Redesigning a minibinder against a Corynebacterium resolvase HTH domain-containing protein

The target is a resolvase HTH domain-containing protein from Corynebacterium, possibly a single domain of it.

Target sequence: MPSPIDRVANAKSAYEQAESALASARDDYYQSIDAAVNAGVSKMELHRRTGLSRAMLYRIINRSDQSSQGDA

Starting binder: SELEARLKEINELMGGDEDDEEDEEEDEEDADALSAAIAALKAAGADPTTILNLATINFKRQLKRVKKRIKNLLSALKELNS

Folding the sequences together gives this model.
């Protein structure tokens, strides 16, 4: 039977993999929100579609605008 | 404690939806397929709202996966410390 230490190591590895996939999915999601705003989708419609608050939408959009691209 | 803070953040991002706890057979293939579909739709010039819908689903699916992995890790840590 797997030891408690082996169980932790296994669960930690699985967690780290899931976090990496989540980070990529979050970046895609934030980029898609920004793209929708640039295409003229209202923040109210984004709120209805995403369930995110208006404050959170502003944070995502402002972070996107503020962030320089990564290879500069 | 870091894990518990992360779990709170994930629950906030999910909007407090925790009614899919019975789905323990989520797999990476669904997530990969969704990511590939998003990329294909971007390349095809699909409407941004369509891309957003899929990206939202993928994001929520990955949140569920991380939440499950945190719960598993916390359970393993409790067993190690008991």

All the structures and binding effects described here come from computation, and none has been measured.

The first step changes the binder by p.Arg6Tyr + p.Phe59Arg + p.Lys60Asn. Arg6, on helix 1, forms a salt bridge with target Glu19. On helix 3, Phe59 lies against target Leu22, Arg26 and Tyr29, and Lys60 grazes target Thr50. Predicted affinity stays about level, so the starting design remains the current lead. Tyr6 hydrogen-bonds to Glu19 and touches target Tyr15, perhaps offsetting the like charges that meet when Arg59 approaches Arg26.

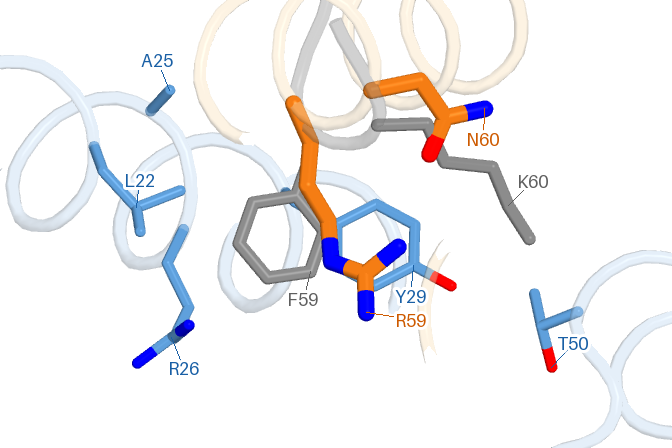
Binder p.Phe59Arg + p.Lys60Asn near target Leu22, Arg26, Tyr29 and Thr50, with old side chains gray, new ones orange and target residues blue. These views use one predicted model apiece and draw its polar contacts as dashes; the text goes by what most predictions agree on, which may be fewer bonds.

Next is p.Arg6Lys + p.Gln62Lys + p.Arg69Pro. Besides Arg6, this replaces Gln62, which covers target Ala21, Leu22 and Ala25, and Arg69, which touches target Ala14, Tyr15 and Ala18 and hydrogen-bonds to the Ala14 backbone. The modelled interface is about as good as before. Lys62 keeps the same neighbors, Lys6 turns to Tyr15, and Pro69 loses the hydrogen bond. The contacts do not explain why a helical proline is tolerated here.

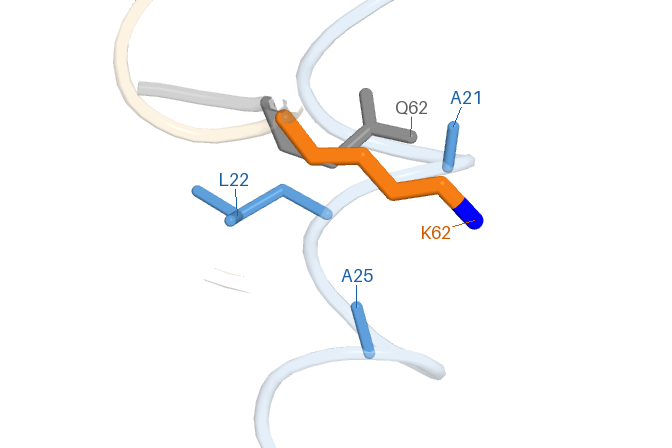
Binder p.Gln62Lys beside target Ala21, Leu22 and Ala25.

In p.Leu13Phe + p.Arg69Ile + p.Leu80Tyr, Arg69 changes along with Leu13, which has no lasting target contact, and Leu80, which meets target Pro4, Ile5 and Val8 at the end of helix 3. Expected binding hardly moves. Phe13 reaches target Met56, Tyr80 covers the same patch as leucine, and Ile69 gives up the backbone hydrogen bond, so small gains and losses may cancel.

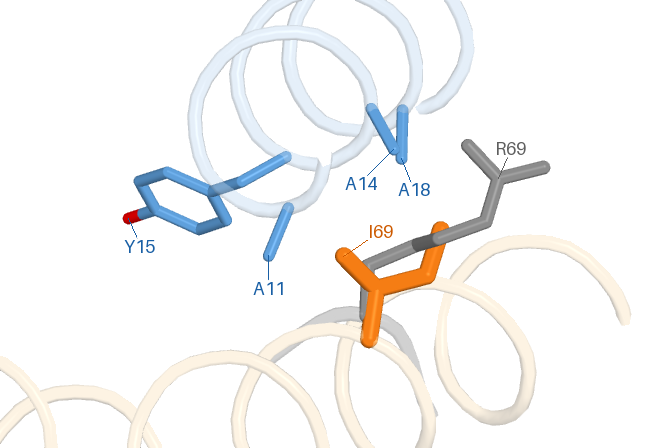
Binder p.Arg69Ile beside target Ala11, Ala14, Tyr15 and Ala18.

Step four is p.Leu63Phe + p.Ile70Leu + p.Glu79Gln, all on helix 3. Leu63 touches target Leu22, Ile70 touches target Tyr15, and Glu79 pairs with the positive charge of target Arg7. The complex is predicted to be similarly stable. Phe63 extends to target Met56, possibly compensating for Gln79 making only a hydrogen bond to Arg7 and binder Asn53 losing its bond to target Arg49.

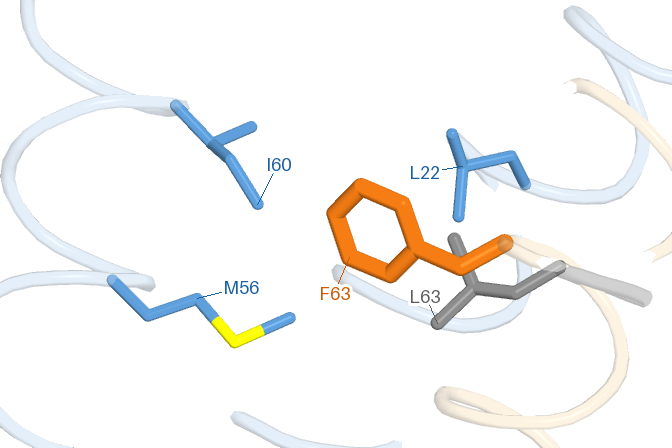
Binder p.Leu63Phe with target Leu22, Met56 and Ile60.

With p.Pro48Ala + p.Glu79Tyr + p.Leu80Ile, both ends of helix 3 change. Pro48 rests on target Ala36 and Ala39, while Glu79 and Leu80 hold target Arg7 and its nonpolar neighbors. Predicted affinity is essentially unchanged. Ala48 shifts to target Ala35, Ile80 keeps leucine's contacts, and Tyr79 trades the salt bridge for contact with target Pro4, suggesting that this charge pair is replaceable.

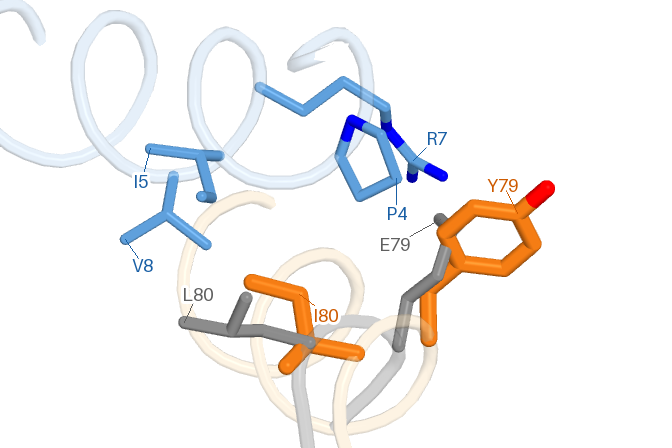
Binder p.Glu79Tyr + p.Leu80Ile near target Pro4, Ile5, Arg7 and Val8.

Step six, still on the starting design, is p.Ala55Tyr + p.Phe59Tyr + p.Gln62Tyr. These positions occupy successive turns of helix 3: Ala55 touches only target Tyr29, while Phe59 and Gln62 share target Leu22. The variant is expected to be a stronger binder and becomes the current lead. Tyr55 adds target Asp28 and Ser32, and the other two keep their neighbors. Tyrosine's broad ring and hydroxyl may suit this partly polar surface, though no single substitution can be credited.

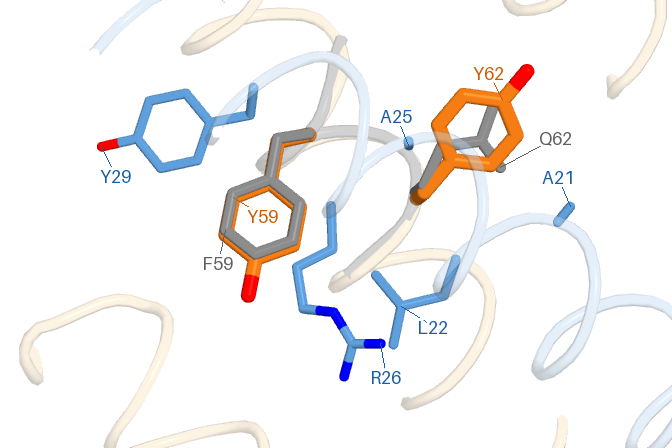
Binder p.Phe59Tyr + p.Gln62Tyr along target Ala21, Leu22, Ala25, Arg26 and Tyr29.

Then comes p.Asp30Glu + p.Tyr55Ala. Asp30, on helix 2, has no regular target partner, whereas Tyr55 spans target Asp28, Tyr29 and Ser32. Predicted affinity holds steady, and the current lead is kept. Ala55 reaches only Tyr29, so the ring's extra contacts seem dispensable, and the previous gain more likely involves position 59 or 62.

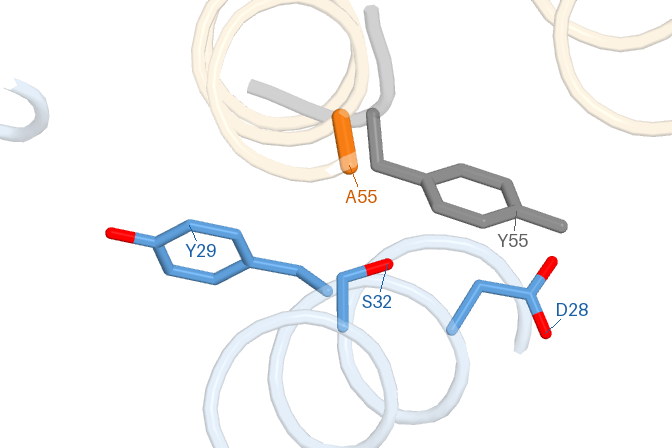
Binder p.Tyr55Ala opposite target Asp28, Tyr29 and Ser32.

The pair p.Tyr55Ala + p.Tyr62Lys removes that ring and the one covering target Ala21, Leu22 and Ala25. The result is expected to bind about equally well. Lys62 retains all three contacts, probably through its hydrocarbon stem. Binder Lys42 also gains a salt bridge to target Asp28 and a hydrogen bond to target Gln31, which could mask a loss.

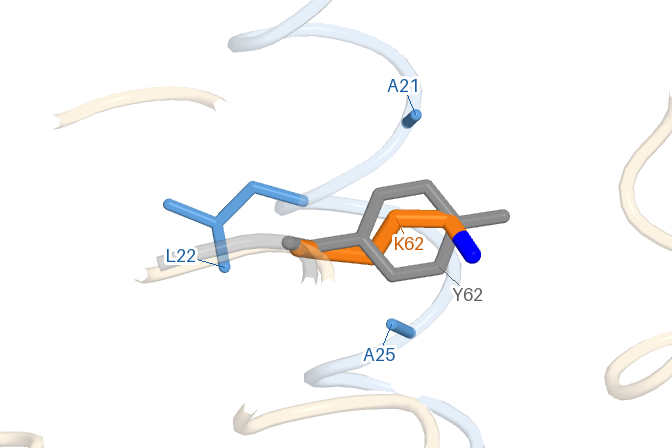
Binder p.Tyr62Lys beside target Ala21, Leu22 and Ala25.

Step nine is p.Leu3Tyr + p.Tyr55Phe + p.Leu80Val. Leu3 reaches from helix 1 to target Tyr15, Tyr55 lies over target Tyr29, and Leu80 sits by target Val8. The modelled interface neither improves nor deteriorates appreciably. Each replacement keeps its predecessor's partners, suggesting latitude in size at positions 3 and 80 and little need for the hydroxyl at 55.

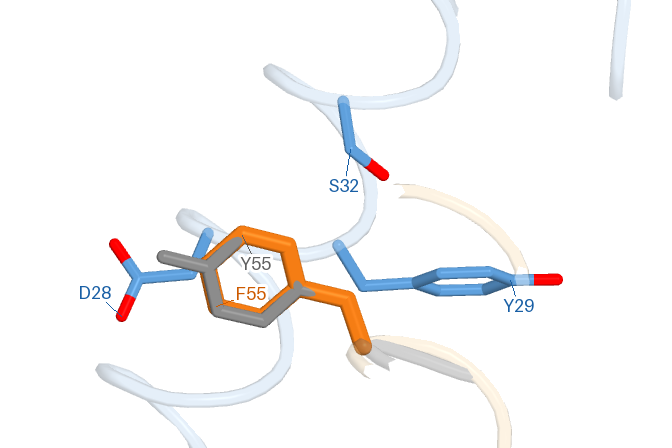
Binder p.Tyr55Phe against target Asp28, Tyr29 and Ser32.

In p.Tyr55Ala + p.Arg69Ala + p.Leu77Ile, the Tyr55 ring goes along with Arg69, which stretches across target Ala14, Tyr15 and Ala18, and Leu77, which touches target Val8. Little changes in predicted affinity. Ile77 keeps Val8 and Ala69 touches only Tyr15, so arginine's reach appears optional.

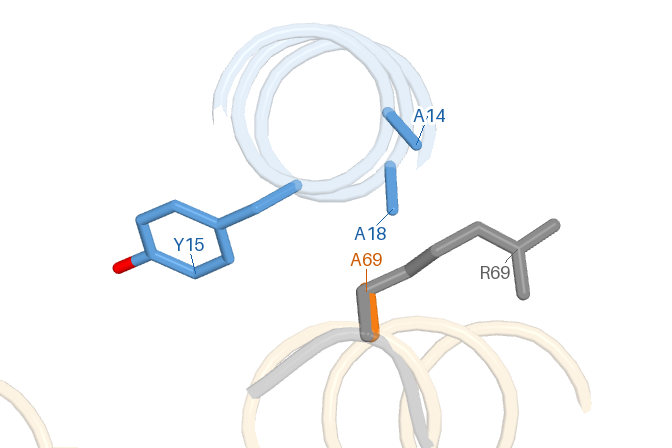
Binder p.Arg69Ala near target Ala14, Tyr15 and Ala18.

The next step is p.Pro48Asp + p.Tyr59Leu + p.Val66Tyr. Pro48 touches target Ala39, Tyr59 covers target Leu22, Arg26 and Tyr29, and Val66 sits among target Tyr15, Ala18, Glu19 and Leu22. Predicted affinity falls, and the substitutions are dropped. Leu59 exchanges Leu22 for target Ala25, while Asp48 and Tyr66 keep the old partners. Losing the ring at 59 or crowding position 66 could be responsible, and the new charge at 48 is not ruled out.

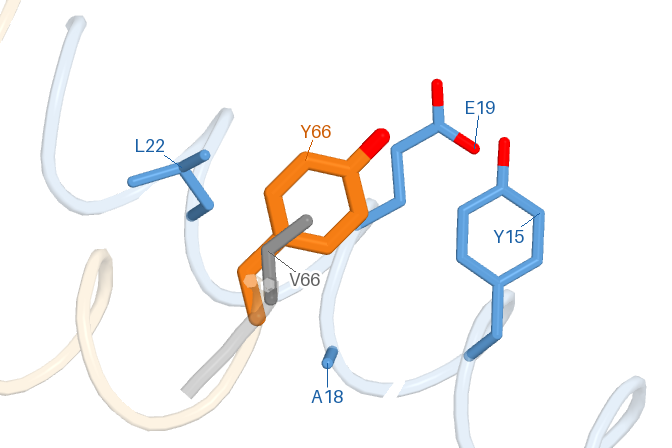
Binder p.Val66Tyr among target Tyr15, Ala18, Glu19 and Leu22.

Step twelve brings p.Tyr62Phe + p.Leu63Pro + p.Leu80Tyr. Tyr62 and Leu63 both meet target Leu22, and Leu80 covers target Pro4, Ile5 and Val8. The combination is predicted to destabilize the complex severely, leaving no reliable binding arrangement to inspect. Proline is the likeliest cause, since it lacks the backbone hydrogen a helix needs and could kink helix 3 mid-interface. Its tolerance at 69 suggests that location matters.

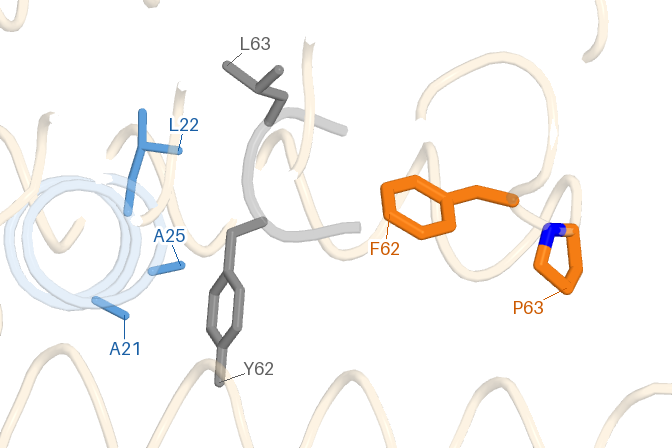
Binder p.Tyr62Phe + p.Leu63Pro laid onto the earlier design's pose, near target Ala21, Leu22 and Ala25.

With p.Tyr55Ala + p.Val66Lys + p.Leu73Tyr, Tyr55 changes together with Val66, next to target Glu19, and Leu73, which contacts target Ala11, Lys12 and Tyr15. Expected binding is comparable to the current lead's. Tyr73 keeps those neighbors, while Lys66 forms a salt bridge with Glu19 but loses target Ala18. The cost of stripping water from the charges may cancel their attraction.

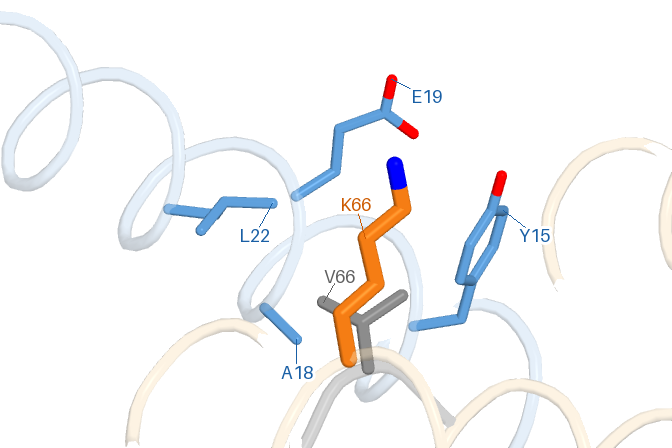
Binder p.Val66Lys with target Tyr15, Ala18, Glu19 and Leu22.

Next, p.Leu52Tyr + p.Tyr55Phe alters adjacent turns of helix 3. Leu52 nestles among target Tyr29, Ser32, Ile33 and Thr50, and Tyr55 shares the first two. The variant is expected to be a far weaker binder, and cannot be placed on the target with confidence. Because Phe55 is tolerated in step nine, suspicion falls on Tyr52, which is probably too bulky or polar for leucine's niche.

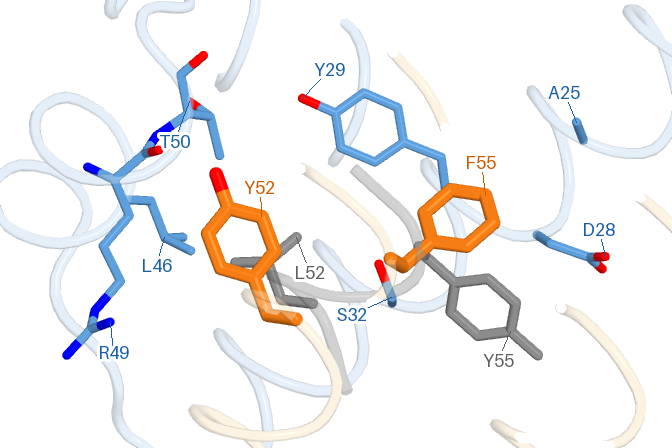
Binder p.Leu52Tyr + p.Tyr55Phe laid onto the earlier design's pose, near target Tyr29, Ser32, Leu46, Arg49 and Thr50.

Step fifteen is p.Glu2Pro + p.Leu73Tyr + p.Leu80Tyr. Glu2 makes no persistent target contact, while Leu73 faces target Ala11, Lys12 and Tyr15, and Leu80 faces target Pro4, Ile5 and Val8. The modelled interface improves, and all three substitutions join the current lead. The tyrosines keep these partners, and binder Arg69 regains its hydrogen bond to the target Ala14 backbone. Two rings may cover the surface more fully, but each has appeared separately in neutral combinations, and Pro2 could contribute indirectly.

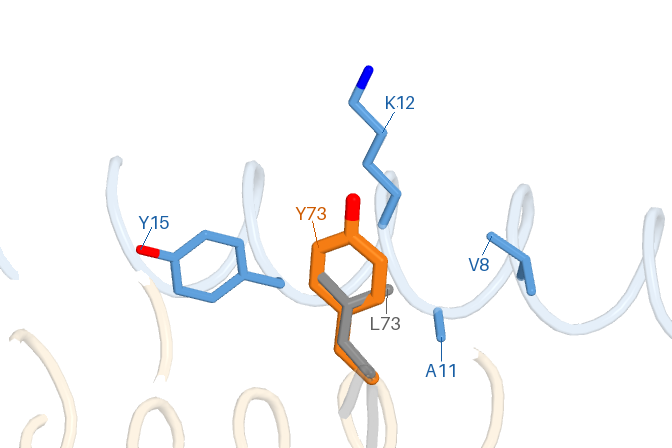
Binder p.Leu73Tyr beside target Val8, Ala11, Lys12 and Tyr15.

In p.Tyr59Leu + p.Leu63Val + p.Ala76Ile, the first two positions share target Leu22, and Ala76 touches target Val8. This is predicted to destabilize the complex, so the current lead stands. Ile76 adds target Arg7 and Val63 keeps Leu22, but Leu59 again loses it, and binder Thr56 parts from target Tyr29. Two setbacks containing Leu59 suggest that it replaces tyrosine poorly, although neither isolates it.

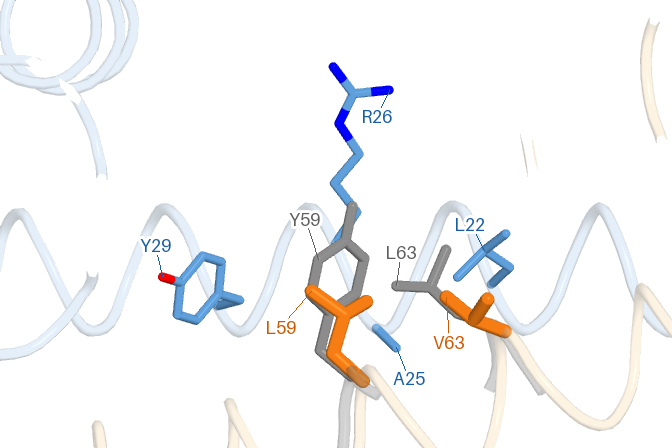
Binder p.Tyr59Leu + p.Leu63Val near target Leu22, Ala25, Arg26 and Tyr29.

Step seventeen is p.Asn53Asp + p.Val66Thr. Asn53 now only brushes target Arg49, and Val66 touches target Ala18, Glu19 and Leu22. Predicted affinity rises, and both substitutions are kept. Asp53 forms a salt bridge with Arg49, while Thr66 touches target Tyr15 and hydrogen-bonds to the Ala18 backbone, though binder Arg69 loses its own backbone bond. Each substitution adds a polar interaction with almost no added bulk, and either or both may explain the gain.

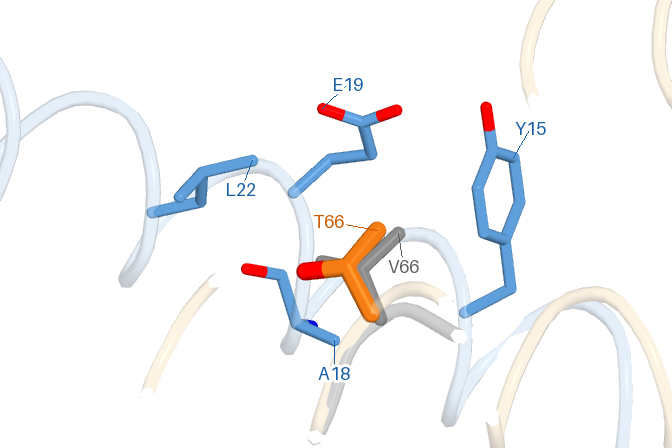
Binder p.Val66Thr among target Tyr15, Ala18, Glu19 and Leu22.

The best design overall carries p.Glu2Pro + p.Asn53Asp + p.Ala55Tyr + p.Phe59Tyr + p.Gln62Tyr + p.Val66Thr + p.Leu73Tyr + p.Leu80Tyr. Its interface is modelled with confidence, and it is expected to be a far stronger binder than the starting design.

Final binder: SPLEARLKEINELMGGDEDDEEDEEEDEEDADALSAAIAALKAAGADPTTILDLYTINYKRYLKRTKKRIKNYLSALKEYNS

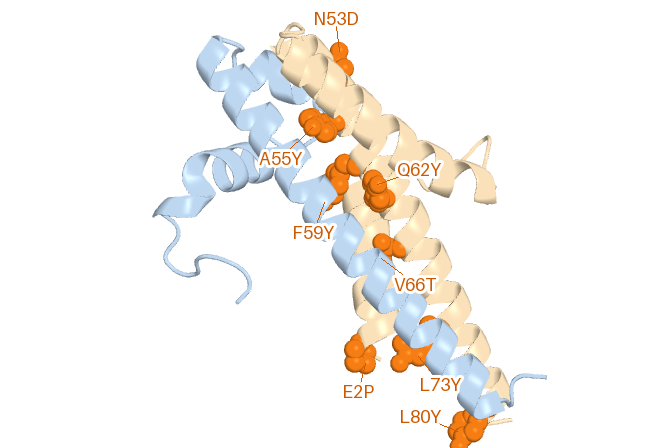
The final complex, with the target pale blue, the binder pale orange and side chains that differ from the start as orange spheres.

For this target, the predictions favor a long, intact helix 3 carrying most of the interface, with binder Leu3 and Arg6 reaching from helix 1 to target Tyr15 and Glu19. At one end, they favor leucine at binder position 52 and aspartate at 53, opposite target Arg49. In the middle, they favor tyrosine at 59, a ring or long side chain at 62, and a nonpolar residue at 63, all around target Leu22, followed by a compact hydrogen-bond donor at 66. Toward the other end, they favor tyrosines at both 73 and 80. These preferences are inferred from grouped substitutions.

Binder positions 55, 69 and 79 appear permissive, and extra contacts alone do not ensure higher predicted affinity. The choices to avoid are proline at 63, tyrosine at 52 and probably leucine at 59, with a bulky ring at 66 also under suspicion.